The problem at this site is how to bury a patch of greasy side chains while also satisfying the charged and polar groups beside it. The target is an anti-sigma factor antagonist from the Terrabacteria group, and the binder is a 116-residue nanobody. All binding effects and structures described here come from computer prediction, with none measured at the bench.

Target sequence: MNINEDWERKMNITEKEHNGVVVFTLEGRIDTQGAVDLDLALQTSATEGHNQMVLDMAEVKYINSSALRTLADIVTQNRDNGGDLKLAALSQKVKRVFEIIGFDNFFEIYENIDSAVAAFKAG

Starting nanobody: QLQLVESGGGLVQAGGSMRLSCAASGTIDDFSMGWHRQAPGKQRELVAKIIVGLILYDDSVKGRFTISRDNTKNTVYLQMNSLKVEDTAVYYCAALDLDDYDLYYWGQGTQVTVSS

Modelled complex:
Amino acid sequence: MNINEDWERKMNITEKEHNGVVVFTLEGRIDTQGAVDLDLALQTSATEGHNQMVLDMAEVKYINSSALRTLADIVTQNRDNGGDLKLAALSQKVKRVFEIIGFDNFFEIYENIDSAVAAFKAG
Amino acid sequence: QLQLVESGGGLVQAGGSMRLSCAASGTIDDFSMGWHRQAPGKQRELVAKIIVGLILYDDSVKGRFTISRDNTKNTVYLQMNSLKVEDTAVYYCAALDLDDYDLYYWGQGTQVTVSS
């Protein structure tokens, strides 16, 4: 399969606010550049006063150490401000990575966006 | 290939303190660094690890042990306070490559013996 290299290297981030919870939909590879783009998006939202965040990772195919550092930094920051960073719809491969490194001990992980968003209302 | 060398083990009285060091042969920037231990007749078990700034401790050592790292020296430390006889084990330094999760590196271990 000939995959366009430019498409595979570019991560797309879209965001929608849902009753004080911001959902970030990610698609593609969270490589070094993707981690920078993700950090900027999340930090910008945080400066606007949002600290209840959900990452929709259904279309995330790859995550590297830079991305892991970004997730760790943001979850810590959000919790220090009374919020959280919740993750939804991890692929089998990404879920396996989280289990291997122990990230499942630090993040609330949900099967879908609706469950993750609902968890903010319950808490 | 990353090589890990532990040092600092030995004999210590219960209630005492000890600091283990793990020197790496190369950069550890992109590794999850940790300490495991294996007591006689038991399986090797996690003691503590650093995961890109997040720190995980086994419940049995939380509040008594502190893991830290100095990336400029490619070194990881385990400060062990309030030692108990149950902490007697061979302590192993471990490195997990965060960009290739099948690549684990282990040191040869250092014996810690806590006497009552």

Numbering runs sequentially along each chain, without an antibody scheme. At the outset, the binder's CDR2 covers the hydrophobic surface around target F103 and F106, CDR3 reaches target S65, V97, I100 and I101, and CDR1 meets target R69. Each step mutates the best design so far, called the reference.

## Step 1: I55R, L56E, L98I

Here I55R, L56E and L98I together lower predicted binding sharply. In the reference, CDR2's I55 grazes target F106, L56 rests on target N105 and F106, and CDR3's L98 meets target S65. The mutant cannot be placed reliably. New charges beside a phenylalanine may be the trouble, but no single mutation can be blamed.

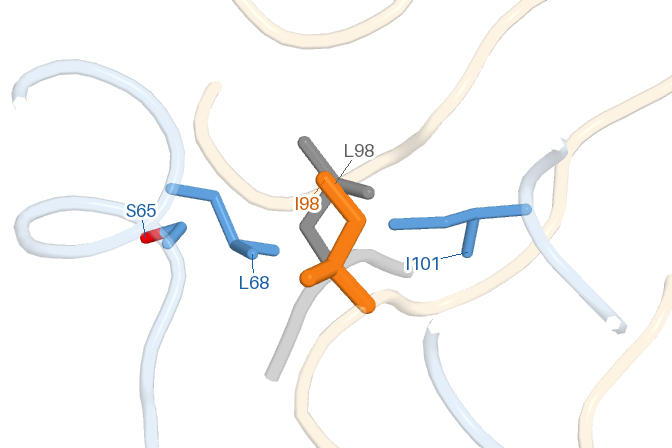
L98I near target S65, L68 and I101, with the old side chain gray, the new one orange and target residues blue. Throughout, dashed lines are the polar contacts of just the one model drawn; the discussion ignores those that don't recur across predictions.

## Step 2: D29E

What D29E does to modelled binding is leave it about as it is. This CDR1 residue hydrogen-bonds to target R69 through its backbone both before and after, so side-chain length probably matters little. D29 stays.

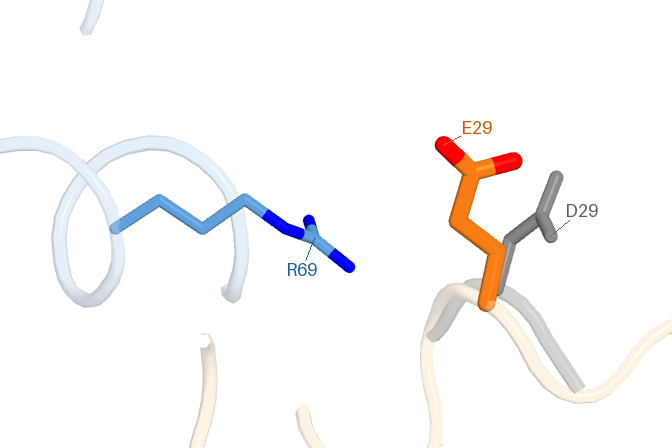
D29E beside target R69.

## Step 3: G53H

With G53H, the nanobody is predicted to bind more tightly. The CDR2 glycine has no steady contact, whereas histidine lies against target A72 and D73 and hydrogen-bonds to T76 and the A72 backbone. A compact polar ring seems to suit this partly polar helix. Next door, binder V52 trades target L68 and F103 for A72. H53 is carried forward.

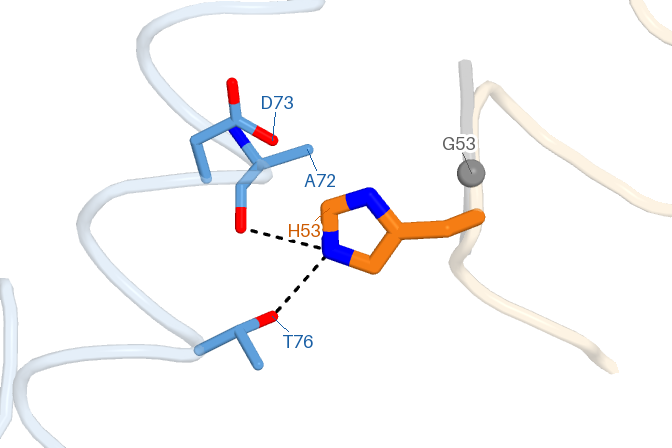
G53H with target A72, D73 and T76.

## Step 4: H53S

There is reason to expect that H53S makes binding weaker. Serine only brushes target A72 and D73, and the histidine's hydrogen bonds are gone. Polarity apparently needs enough reach to be useful here.

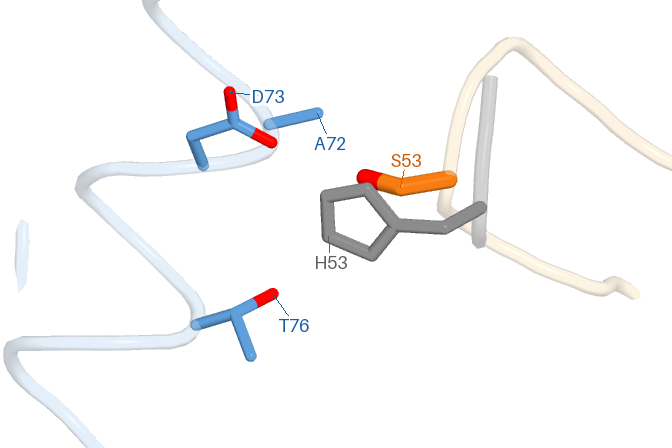
H53S with target A72, D73 and T76.

## Step 5: H53W

Following H53W, computed affinity decreases greatly. Tryptophan lies against target R69, A72 and D73, but makes none of the histidine's hydrogen bonds. Taken with serine, this suggests that the position rewards well-placed polar atoms, for which bulk is no substitute.

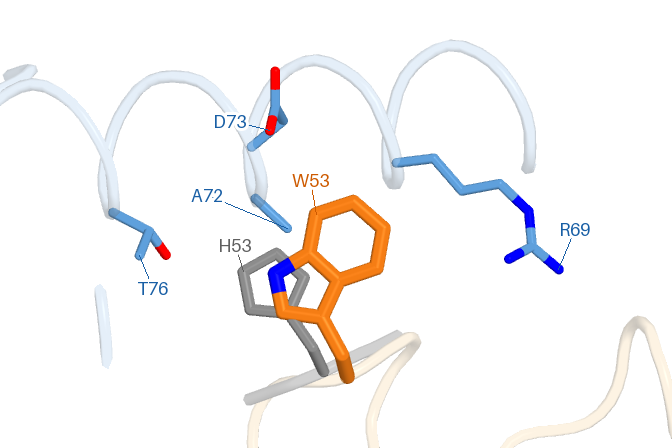
H53W with target R69, A72, D73 and T76.

## Step 6: L54W

L54W sends predicted binding far below the reference. The CDR2 leucine sits on target A72, F103 and F106, and tryptophan adds V75 and F107. However, binder L56 loses target N105 and F106, and binder H53 loses target D73. The larger ring seems to gain its contacts by displacing its neighbours.

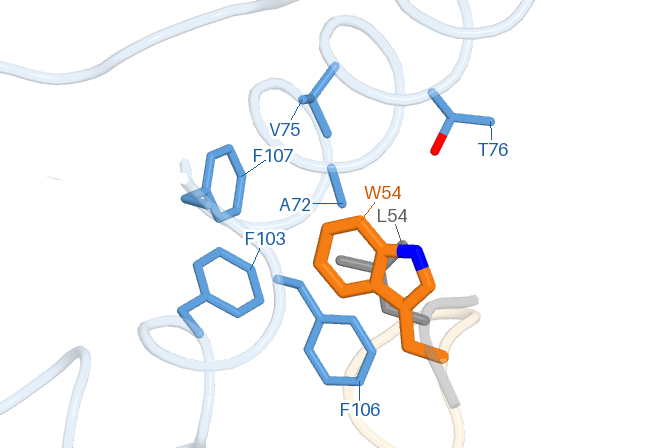
L54W among target A72, V75, T76, F103, F106 and F107.

## Step 7: I51Q

Here I51Q lowers expected binding severely. In CDR2, I51 nestles against target I101, G102, F103 and F106. The glutamine variant yields no trustworthy complex to inspect, but burying an amide in such oily surroundings would plausibly be costly.

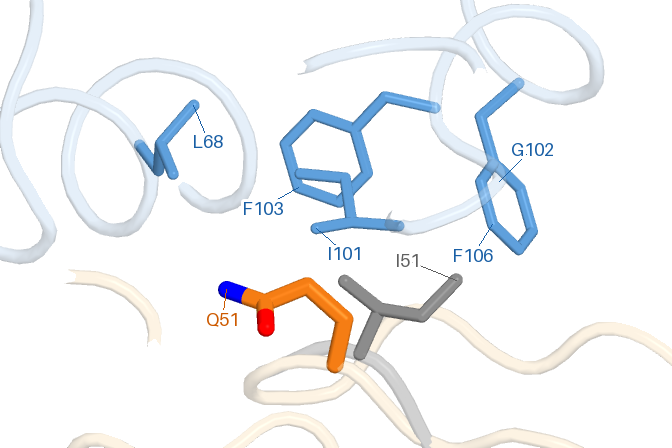
I51Q with target L68, I101, G102, F103 and F106.

## Step 8: Y101L

What Y101L does to predicted binding is strengthen it. The CDR3 tyrosine touches target V97 and I100. Leucine keeps these and also reaches target I101, although binder L96 lets go of target I100. A smaller aliphatic side chain probably fits this aliphatic patch more snugly. This variant becomes the reference.

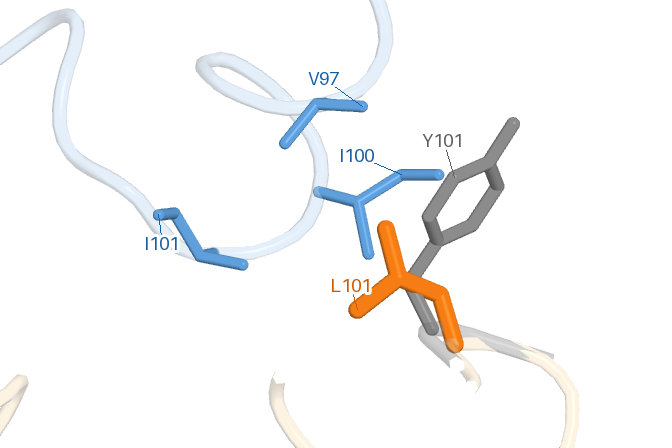
Binder Y101L against target V97, I100 and I101.

## Step 9: D30G, L56H, L98I

With D30G, L56H and L98I, the nanobody is modelled to bind much more loosely. Glycine removes D30's salt bridge to target R69, and binder D29 forms one instead, giving up its backbone hydrogen bond. H56 keeps target F106 but loses N105, while residue 98 trades target I101 for S65. Any of these changes could contribute.

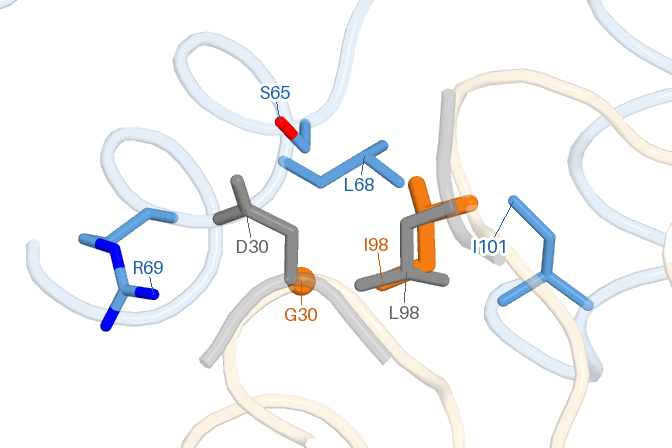
L98I and D30G with target S65, L68, R69 and I101.

## Step 10: D100N

There is reason to expect that D100N makes binding neither stronger nor weaker. Neither side chain at this CDR3 position has a lasting target contact, which may be why removing the charge matters so little. The reference is unchanged.

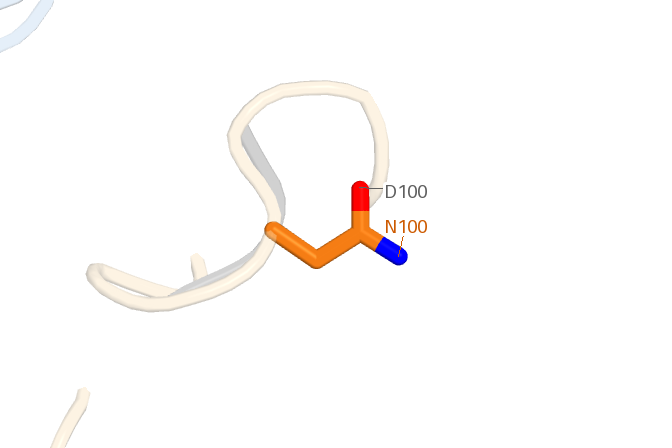
Binder D100N, with no target residue close enough to draw.

## Step 11: H53P

After H53P, predicted affinity decreases steeply, and no dependable bound arrangement emerges. Proline cannot supply the histidine's hydrogen bonds to target A72 and T76, and its constrained backbone may also distort the CDR2 turn.

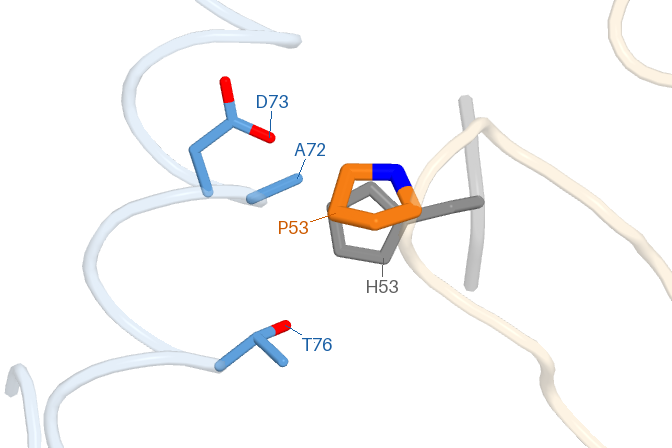
H53P with target A72, D73 and T76.

## Step 12: L101W

L101W on the binder takes computed binding down from the reference. Tryptophan retains target V97 and I100 but misses target I101, as tyrosine did just before step 8. Aromatic rings appear to fit here less well than leucine, which stays.

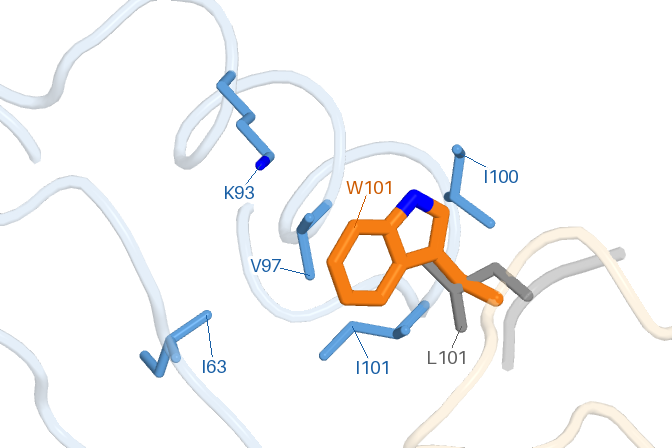
Binder L101W with target I63, K93, V97, I100 and I101.

## Step 13: S32A, I55A, D100N

Here S32A, I55A and D100N together raise predicted binding, and all three are carried forward. The contacts do not explain why: binder positions 32 and 100 still have no steady partner, and 55 still only skims target F106. D100N was neutral alone, but its share in this combination is unknown, as are those of the two alanines.

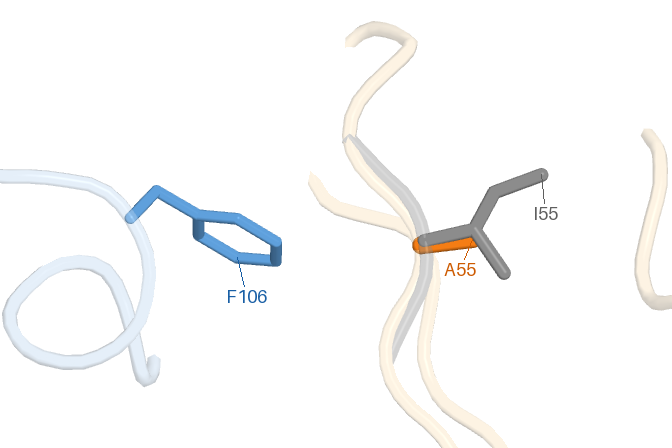
I55A beside target F106.

## Step 14: A32P, V52I, Y104E

What A32P, V52I and Y104E do to modelled binding is weaken it greatly. CDR1's P32 newly touches target I101, I52 keeps valine's contacts with target R69 and A72, and binder position 104 remains without a partner. Meanwhile, binder D99 loses its hydrogen bonds and packing with target S65. That loss may be the cause, though which mutation triggers it is unresolved.

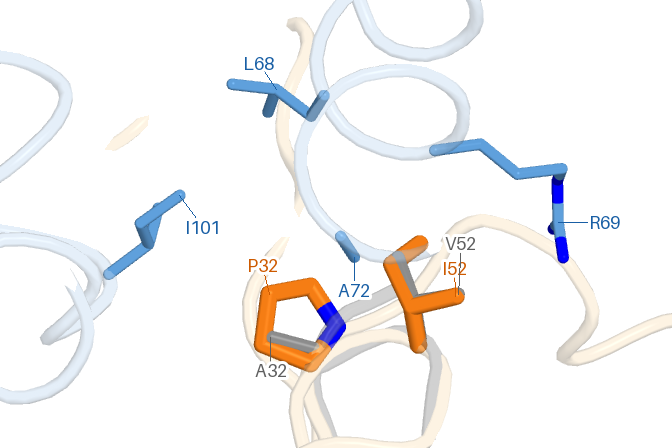
V52I and A32P with target L68, R69, A72 and I101.

## Step 15: V52F

With V52F, the nanobody is predicted to bind much like the reference. Phenylalanine keeps target R69 and exchanges A72 for L68 and F103, while binder L98 loses target L68. The gains and losses may cancel, and V52 stays.

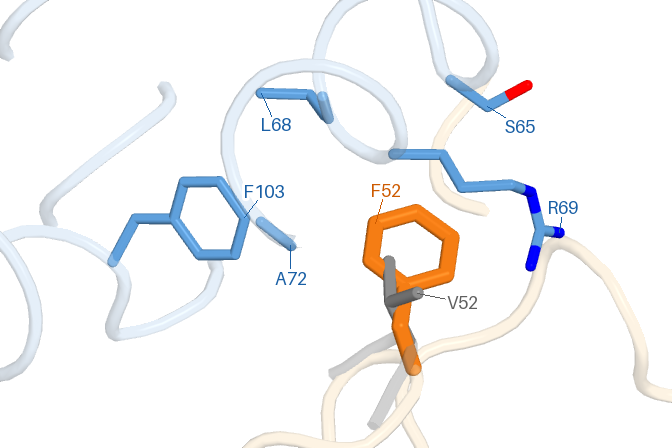
V52F with target S65, L68, R69, A72 and F103.

## Step 16: L98I

There is reason to expect that L98I alone leaves binding essentially unchanged. Both isomers contact target S65, L68 and I101, and leucine is kept. This hints that the accompanying mutations drive the losses in steps 1 and 9, although the backgrounds differ.

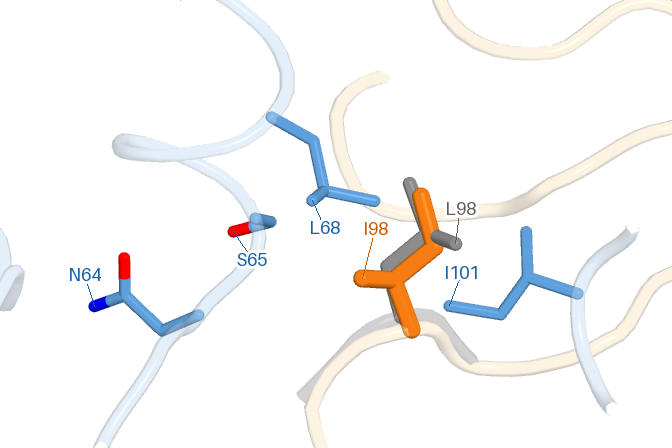
L98I with target N64, S65, L68 and I101.

## The resulting design

The best design overall is the one from step 13. It carries S32A, G53H, I55A, D100N and Y101L, and its predicted binding is far better than that of the start, with a confidently modelled interface.

Final nanobody: QLQLVESGGGLVQAGGSMRLSCAASGTIDDFAMGWHRQAPGKQRELVAKIIVHLALYDDSVKGRFTISRDNTKNTVYLQMNSLKVEDTAVYYCAALDLDNLDLYYWGQGTQVTVSS

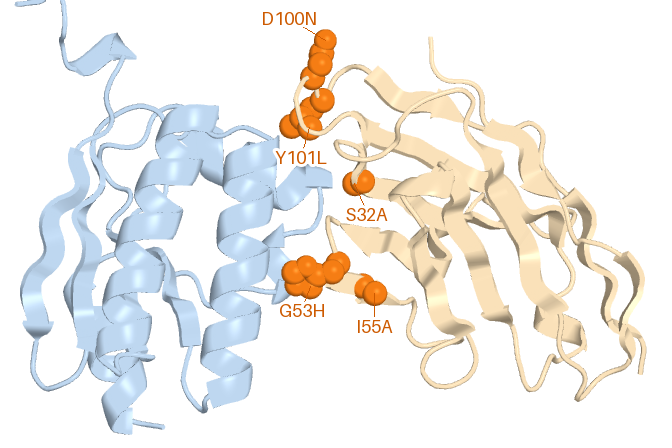
The final complex, with the target pale blue, the binder pale orange and side chains that differ from the start as orange spheres.

## What this target wants

The predictions favor an aliphatic core, with binder I51, L54 and L56 over the surface around target F103 and F106, and binder L96, L98 and L101 over target L68, V97, I100 and I101. Around it they favor specific polar partners: histidine at binder 53 for target A72 and T76, binder D30 for target R69, and binder D99 for target S65. Binder K49 also hydrogen-bonds to the backbone of target I101. Of these polar positions, only 53 is tested alone.

The modelled interface tolerates the binder mutations D29E, V52F and L98I. It disfavors glutamine at 51, tryptophan at 54, tyrosine or tryptophan at 101, and every alternative to histidine tried at 53. Across these variants, the predictions favor side chains that match the local size and polarity over ones that simply touch more of the target.